The binder covered a helical face of hemerythrin from Geomonas, where aromatic side chains and an alanine formed a hydrophobic patch bordered by charges, and it extended onto a proline-rich loop near the target's C-terminus.

Target sequence: MSIVFDENLRLGHPGIDRQHQEMLEQINKLSEKLTEGADDIEVRDVLDFLYAYANKHFFEEEKLMQSCNYYGLYKQQKAHAQFKQETQDLQQMLRKKRSSLDLAHQVETSLFKYFIEHIDGLDREFADYLKMNNLQAFKITAPGAPLKP

Starting minibinder, 94 residues: EEEEERRRRRREREERRTLRYMLEFYLGDLKEVVEELREALEENPDNREEYKERYKENFNNTKDDLLELMKRYPPDEEIKKEIEEIYKKFKELR

Co-folded model of the target and the binder:
Amino acid sequence: MSIVFDENLRLGHPGIDRQHQEMLEQINKLSEKLTEGADDIEVRDVLDFLYAYANKHFFEEEKLMQSCNYYGLYKQQKAHAQFKQETQDLQQMLRKKRSSLDLAHQVETSLFKYFIEHIDGLDREFADYLKMNNLQAFKITAPGAPLKP
Amino acid sequence: EEEEERRRRRREREERRTLRYMLEFYLGDLKEVVEELREALEENPDNREEYKERYKENFNNTKDDLLELMKRYPPDEEIKKEIEEIYKKFKELR
Repeated sequence: MSIVFDENLRLGHPGIDRQHQEMLEQINKLSEKLTEGADDIEVRDVLDFLYAYANKHFFEEEKLMQSCNYYGLYKQQKAHAQFKQETQDLQQMLRKKRSSLDLAHQVETSLFKYFIEHIDGLDREFADYLKMNNLQAFKITAPGAPLKP
Repeated sequence: EEEEERRRRRREREERRTLRYMLEFYLGDLKEVVEELREALEENPDNREEYKERYKENFNNTKDDLLELMKRYPPDEEIKKEIEEIYKKFKELR
């Protein structure tokens, strides 16, 4: 299973969008490795990469939310913790030698679903908040931020 | 007791892998800031100070996050050398 990063997933914040695209690409790569029957080392490397990238991404989003006093921060932190837990559950399934089919099913039914619903829900709310409050200059650590007026 | 020790060591190895990746991600971000500044200065020679100040803020924010991470999990010598090289390149552009 694979999901394309298209305009429906784009929030309009370049730094956030870039990091969301990277995370989705890693979830797609994980799904492909599982359906190809790649060995456990390859699967673990992708899964560990994804977990680390998610940690970095969520830290940066939450830092941005704190810097602009976004009152949705607690809700975001809960959602971020759930995504990290889903990823850790996959890591545990791999350590316990669950089948590639079981892991692929979990990626499809929880990781993809959760990630997409989070973008269209809570992340879109935050992106809209930034636009409405003229806070688009507050950048996540993405290069090439627009010049400050 | 032995089981608890094995679980503890596994958690430590997993955490180290995660933090190793995060260090590499931050290094990549810093390299990208340096390269984008270099390109911006070449394309905008009349606005050099404005671009230097903007990218200085981006660089410092990323650097601060990297330094905080390094307090918990010191980088190996190879990563230290990469960090020093990045700092040098950024300083030369300023």

All structures and effects on binding described here were computed, not measured. Each round changed the parent, the best design up to that point, and was judged against it.

## Round 1: Y21F+D29A+E32M

What Y21F+D29A+E32M did was sharply reduce predicted binding. In the parent's first helix, Y21 lay against target D48, F49 and A52, while D29 and E32 formed salt bridges with target K56 and R18, respectively. The variant gave up a hydroxyl and both carboxylates and could not be placed reliably on the target. No single change could be blamed.

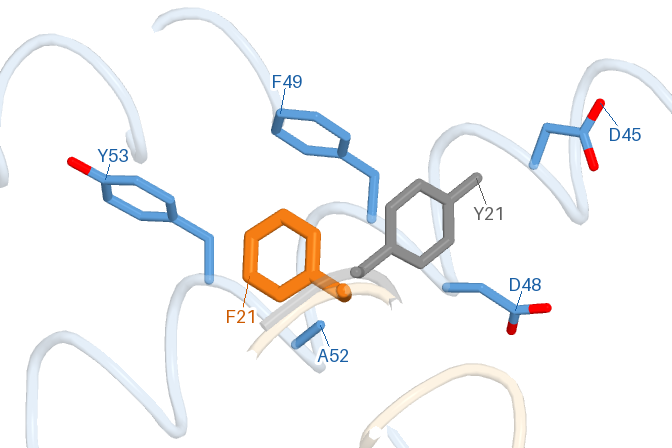
Y21F laid onto the parent's pose, with the old side chain gray, the new one orange and target residues, including D48, F49 and A52, blue. Throughout, dashed lines are the polar contacts of just the one model drawn; some don't hold up in repeat predictions, and the text doesn't count them.

## Round 2: T18S+F25M

In the T18S+F25M variant, the binder's modelled hold was far weaker. Binder T18 had touched target Y51 and A52; serine, a methyl group smaller, lost A52 and hydrogen-bonded to target N55. Binder M25 kept the phenylalanine's partners, target F49, A52, Y53 and K56. Farther along the helix, binder E32 lost its salt bridge to target R18.

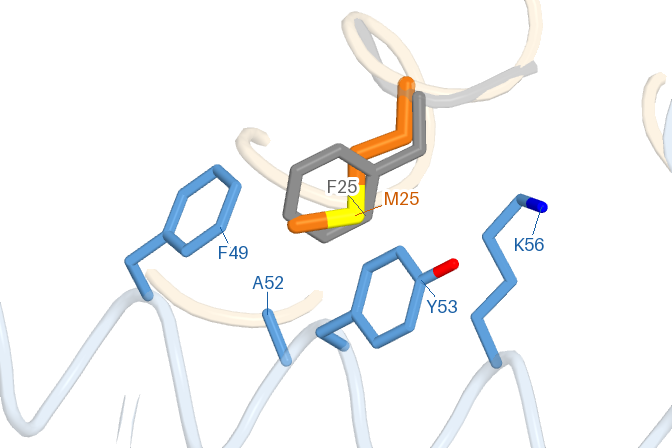
F25M beside target F49, A52, Y53 and K56.

## Round 3: F25M+E36L

For F25M+E36L, the predicted consequence was much worse binding. Binder E36 had hydrogen-bonded to the backbone of G144 in the target loop, which a leucine side chain cannot do. That loss may have mattered, but no dependable pose emerged to show it.

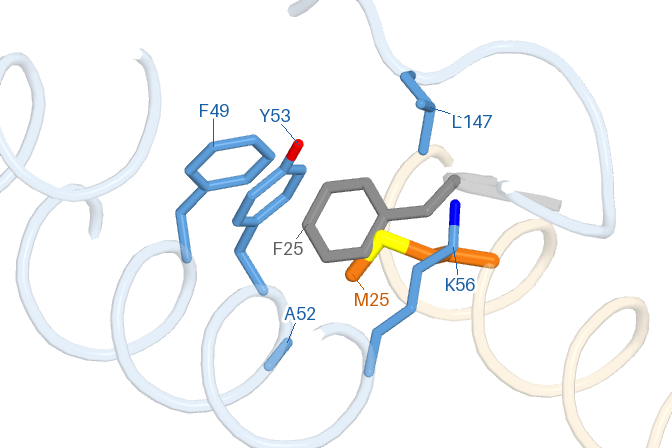
F25M with target F49, A52, Y53, K56 and L147.

## Round 4: E32A+D65N

Computed binding after E32A+D65N was greatly reduced. Both changes removed an acid from a salt bridge: binder E32 had paired with target R18, and D65, on the binder's second helix, with target K63. The variant's placement was uncertain, and the two effects could not be separated.

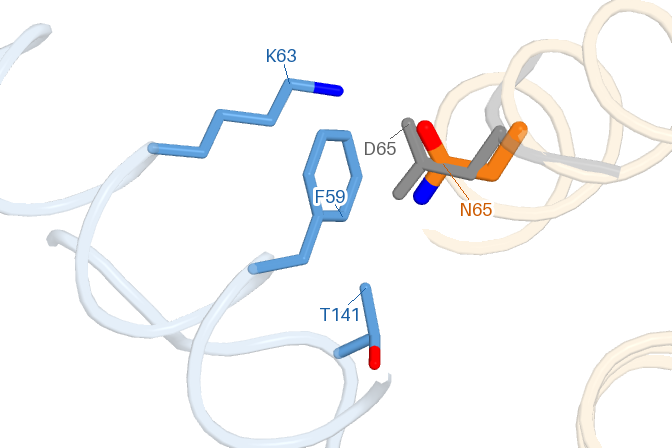
D65N laid onto the parent's pose near target F59, K63 and T141.

## Round 5: D29N

Once D29N was in the sequence, expected affinity was far lower. Binder D29 had paired with target K56 while sitting close to the like charge of target E60. Asparagine kept the size without the charge, and no trustworthy pose remained, suggesting that attraction to the lysine outweighed repulsion from the glutamate.

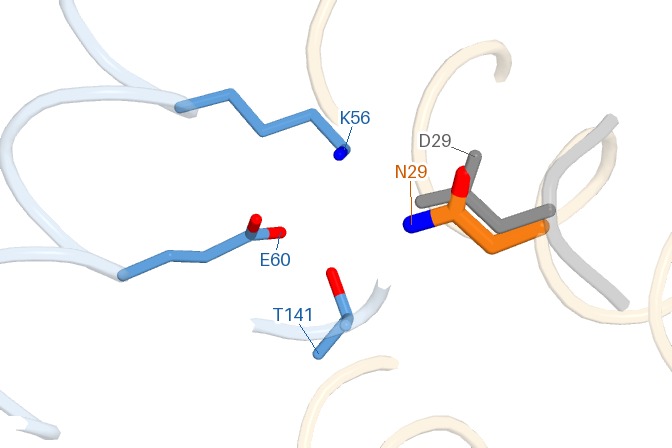
D29N laid onto the parent's pose near target K56, E60 and T141.

## Round 6: F25M

What F25M did alone was leave predicted binding about as it was. Methionine covered target F49, A52, Y53 and K56 as the ring had, and binder N58 gained contact with target L147. The patch apparently did not require an aromatic partner. This pointed to T18S and E36L, alone or combined with methionine, as the liabilities in rounds 2 and 3. The starting design remained the parent.

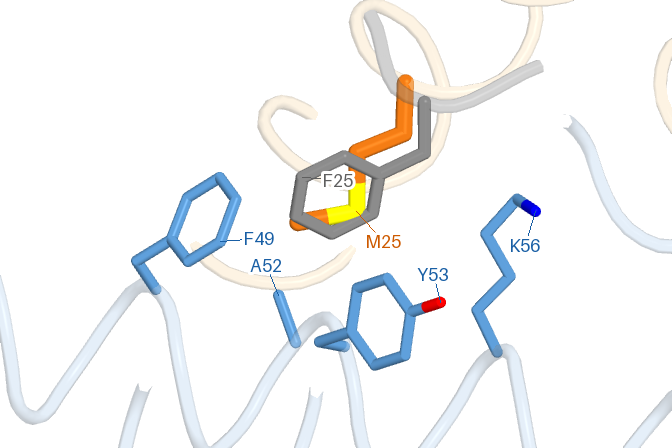
F25M against target F49, A52, Y53 and K56.

## Round 7: V33W

In the V33W variant, the binder's predicted hold was stronger. Valine, on the first helix, had reached only P143 of the target loop, whereas tryptophan spread across T141, A142 and P143. The broad indole probably buried more of these small residues, and proline rings generally pair well with aromatic faces. The variant became the parent.

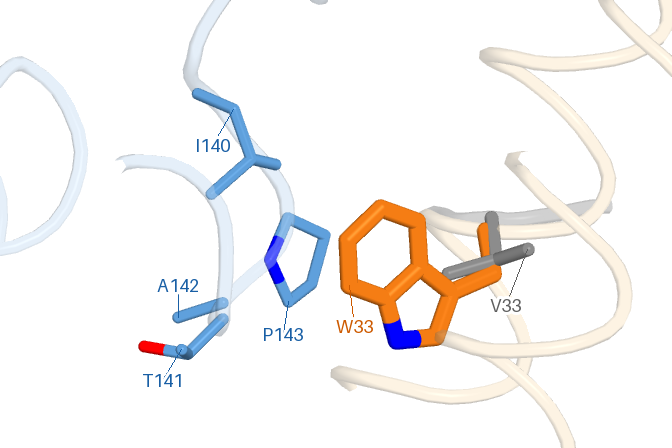
V33W beside target I140, T141, A142 and P143.

## Round 8: Y21I+I83V

For Y21I+I83V, the computed consequence was improved binding. Binder I21 kept target D48 and A52 but lost F49. Nearby, binder M22 reached target N55, binder Y26 gained a hydrogen bond to target E60, and binder D29 no longer sat close to that acid. A smaller residue at 21 may have let the helix settle differently, although I83V, in the third helix and without lasting target contact, could have contributed. Both changes were carried forward.

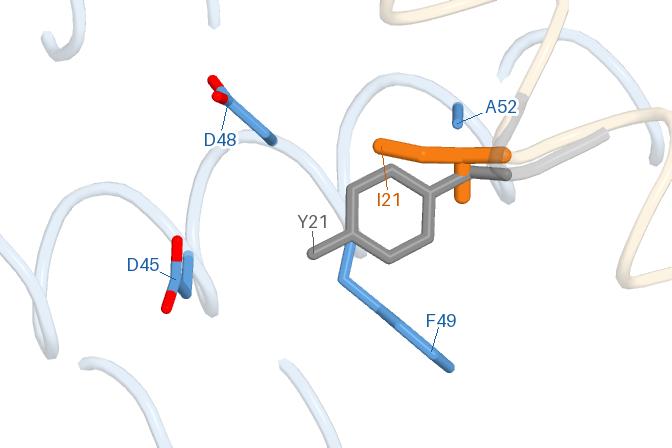
Y21I with target D45, D48, F49 and A52.

## Round 9: D29E

Predicted binding after D29E was greatly reduced. Glutamate preserved the salt bridge to target K56 and the contact with target P143, but the longer side chain brought its charge close to target E60. Repulsion in this particular parent was a plausible cause, though the contacts hardly explained so large a loss.

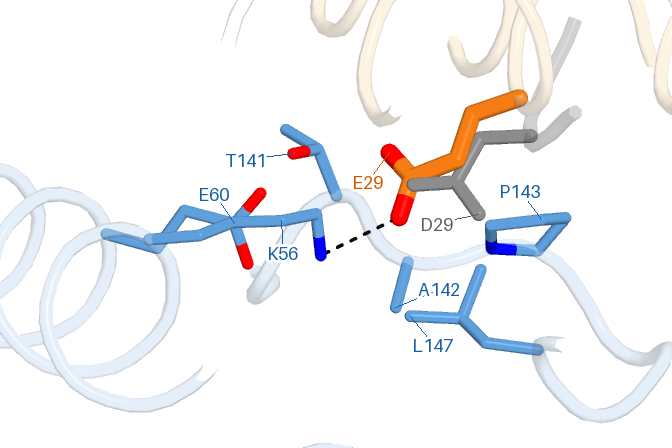
D29E among target residues including K56, E60 and P143.

## Round 10: R17L+E36R+R54E

Once R17L+E36R+R54E was in the sequence, expected affinity was lower. Binder L17 still touched target D48 but lacked arginine's salt bridges to target D45 and D48. Binder R36 left target P143 and G144 for L147, and binder D29 again approached target E60. Binder E54 formed a new salt bridge with target K139, which apparently did not make up for the losses.

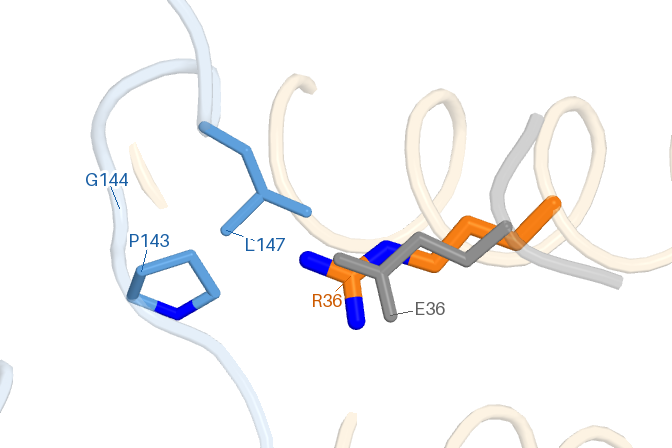
E36R beside target P143, G144 and L147.

## Round 11: M22F

What M22F did was cut predicted binding severely. Binder M22 had fitted against target A52, N55 and K56. A rigid ring may have been too bulky for a space that suited a flexible chain, but without a reliable pose this remained an inference.

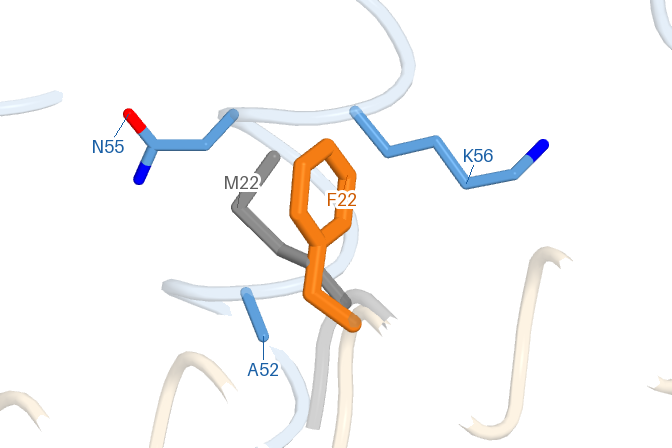
M22F with target A52, N55 and K56.

## Round 12: M22E+Y55F

In the M22E+Y55F variant, the modelled hold was far weaker, and the binder sat differently. Binder E22 formed a salt bridge with target K56 but lost target A52 and N55, while binder F55 touched target L147 as tyrosine had. The ion pair seemed a poor substitute for methionine's packing, although the lost hydroxyl at binder position 55 could also have counted.

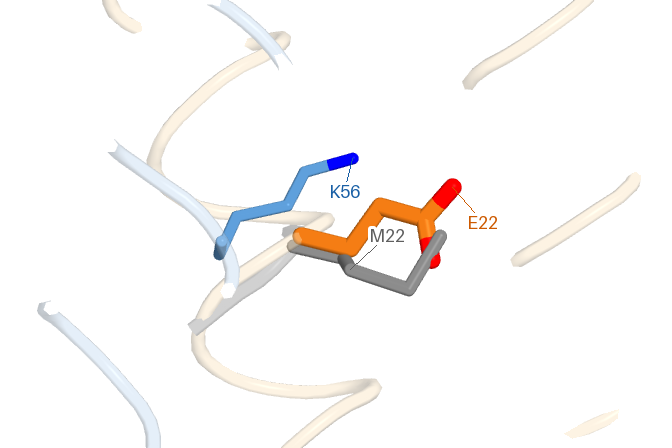
M22E near target K56, with the parent laid onto the new pose.

## Round 13: E14Q+F25I+D29E

For E14Q+F25I+D29E, the predicted consequence was better binding. Binder Q14 gave up a salt bridge to target R95 and only grazed target D48 and Q91. Binder I25 retained the ring's partners, and binder I21 now reached target F49.

Binder E29 held target K56 and P143 without the approach to E60 seen in round 9. The accompanying changes may have shifted the helix enough to accommodate the longer acid, though none could be credited alone. All three entered the parent.

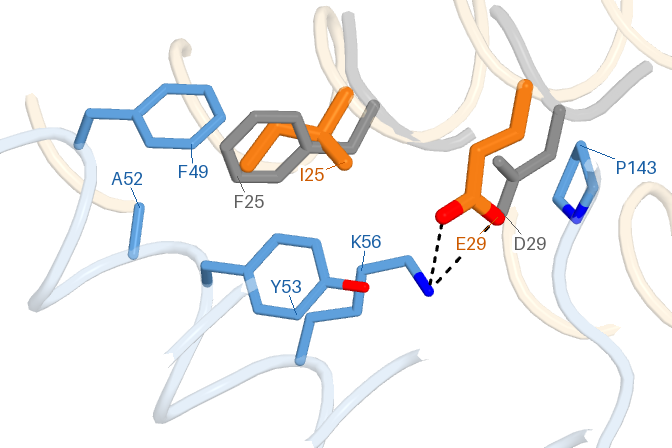
F25I+D29E with target F49, A52, Y53, K56 and P143.

## Round 14: R17K+E36R+N61Q

Computed binding after R17K+E36R+N61Q was much reduced, and the complex had no well-defined arrangement. Lysine kept the charge of binder R17 but not the guanidinium that had bridged target D45 and D48. E36R reversed the charge beside target G144, while binder N61 had only brushed target K139 and T141. As in round 10, positions 17 and 36 changed together, leaving their shares unresolved.

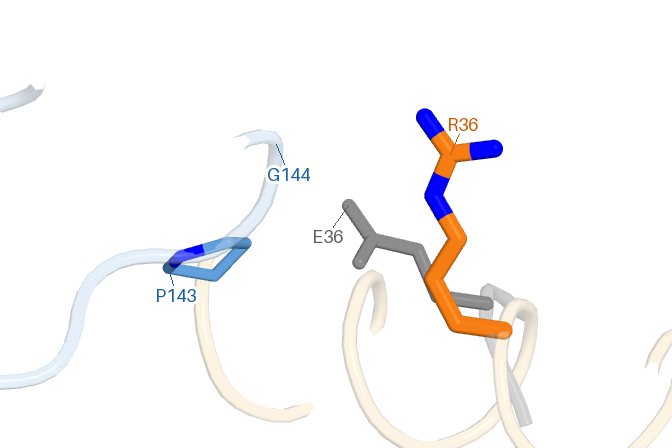
E36R laid onto the parent's pose beside target P143 and G144.

## Round 15: Q14L+I25S+T62V

Once Q14L+I25S+T62V was in the sequence, expected affinity was far lower, and no credible pose was found. Binder Q14 and T62 had made only marginal contacts, whereas I25 had covered target F49, A52, Y53 and K56. A small polar serine on that hydrophobic patch was the likeliest cause, though it was not tested alone.

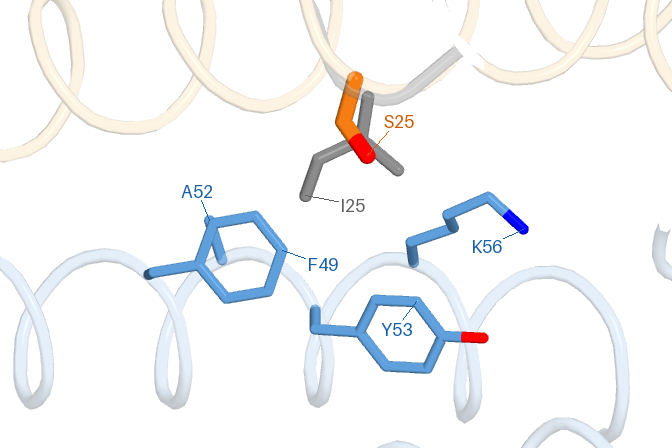
I25S laid onto the parent's pose against target F49, A52, Y53 and K56.

## Round 16: Q14R

What Q14R did was weaken predicted binding greatly. A neutral residue at the edge of the interface became a positive one close to target R95, and binder R10 lost its contact with that same arginine. Repulsion was the likely explanation: even a position with little contact could apparently be costly when it carried an unsuitable charge.

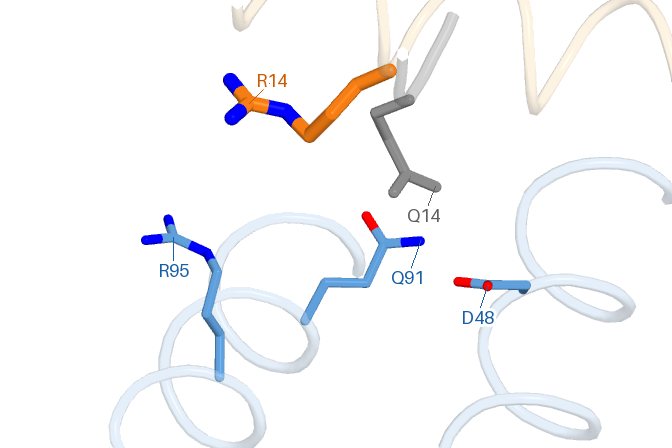
Q14R near target D48, Q91 and R95.

## Round 17: E29D+D65N+E68I

For E29D+D65N+E68I, the predicted consequence was that binding roughly held. Binder D29 kept target K56 and P143. On the second helix, both salt bridges to target K63 disappeared, but binder N65 hydrogen-bonded to that lysine and touched target F59 and E60, while binder I68 rested against target F59 and K63. Binder N61 also gained a hydrogen bond to target T141. Neutral contacts seemed to compensate for the ion pairs, and the parent was retained.

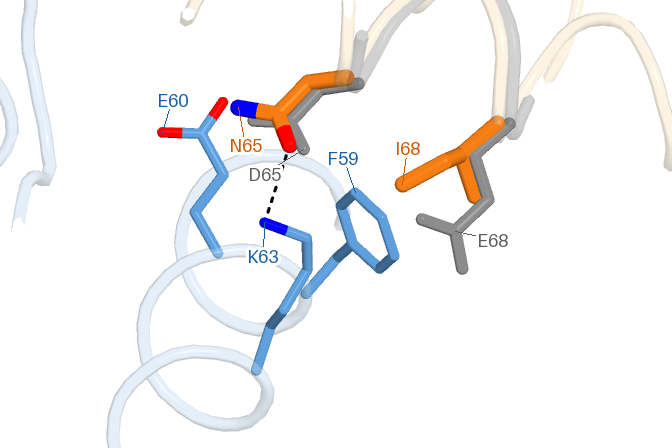
D65N+E68I beside target F59, E60 and K63.

## What the predictions favored

The best design came from round 13 and carried E14Q+Y21I+F25I+D29E+V33W+I83V. It was predicted to bind far better than the start, with a confidently modelled interface.

Final sequence: EEEEERRRRRRERQERRTLRIMLEIYLGELKEWVEELREALEENPDNREEYKERYKENFNNTKDDLLELMKRYPPDEEIKKEVEEIYKKFKELR

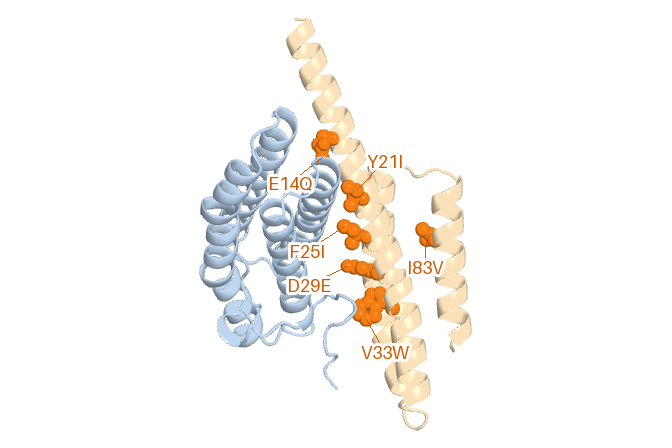
The whole final complex, with the target pale blue, the binder pale orange and the side chains that differ from the start as orange spheres.

The predictions favored a first helix that laid a largely hydrophobic stripe over the target surface around F49, A52 and Y53. Binder T18, I21, M22 and I25 supplied it, with phenylalanine and methionine also serving at position 25 in the starting background. On the target loop, they favored a broad aromatic at binder position 33, accompanied by a glutamate at 36 that reached the backbone of target G144.

Around this core, the preferred designs had arginine at binder position 17 for target D45 and D48, tyrosine at 26 for target E60, and an acid at 29 for target K56, its suitable length depending on the surrounding sequence. The second helix appeared more forgiving at positions 65 and 68, where either acids or an asparagine and isoleucine pair could face target F59 and K63.

Single changes argued against a positive charge at binder position 14, a bulky ring at 22 and a neutral residue at 29. Combined changes argued, less directly, against serine at 18 or 25, an acid at 22, and replacing binder R17, E32 or E36.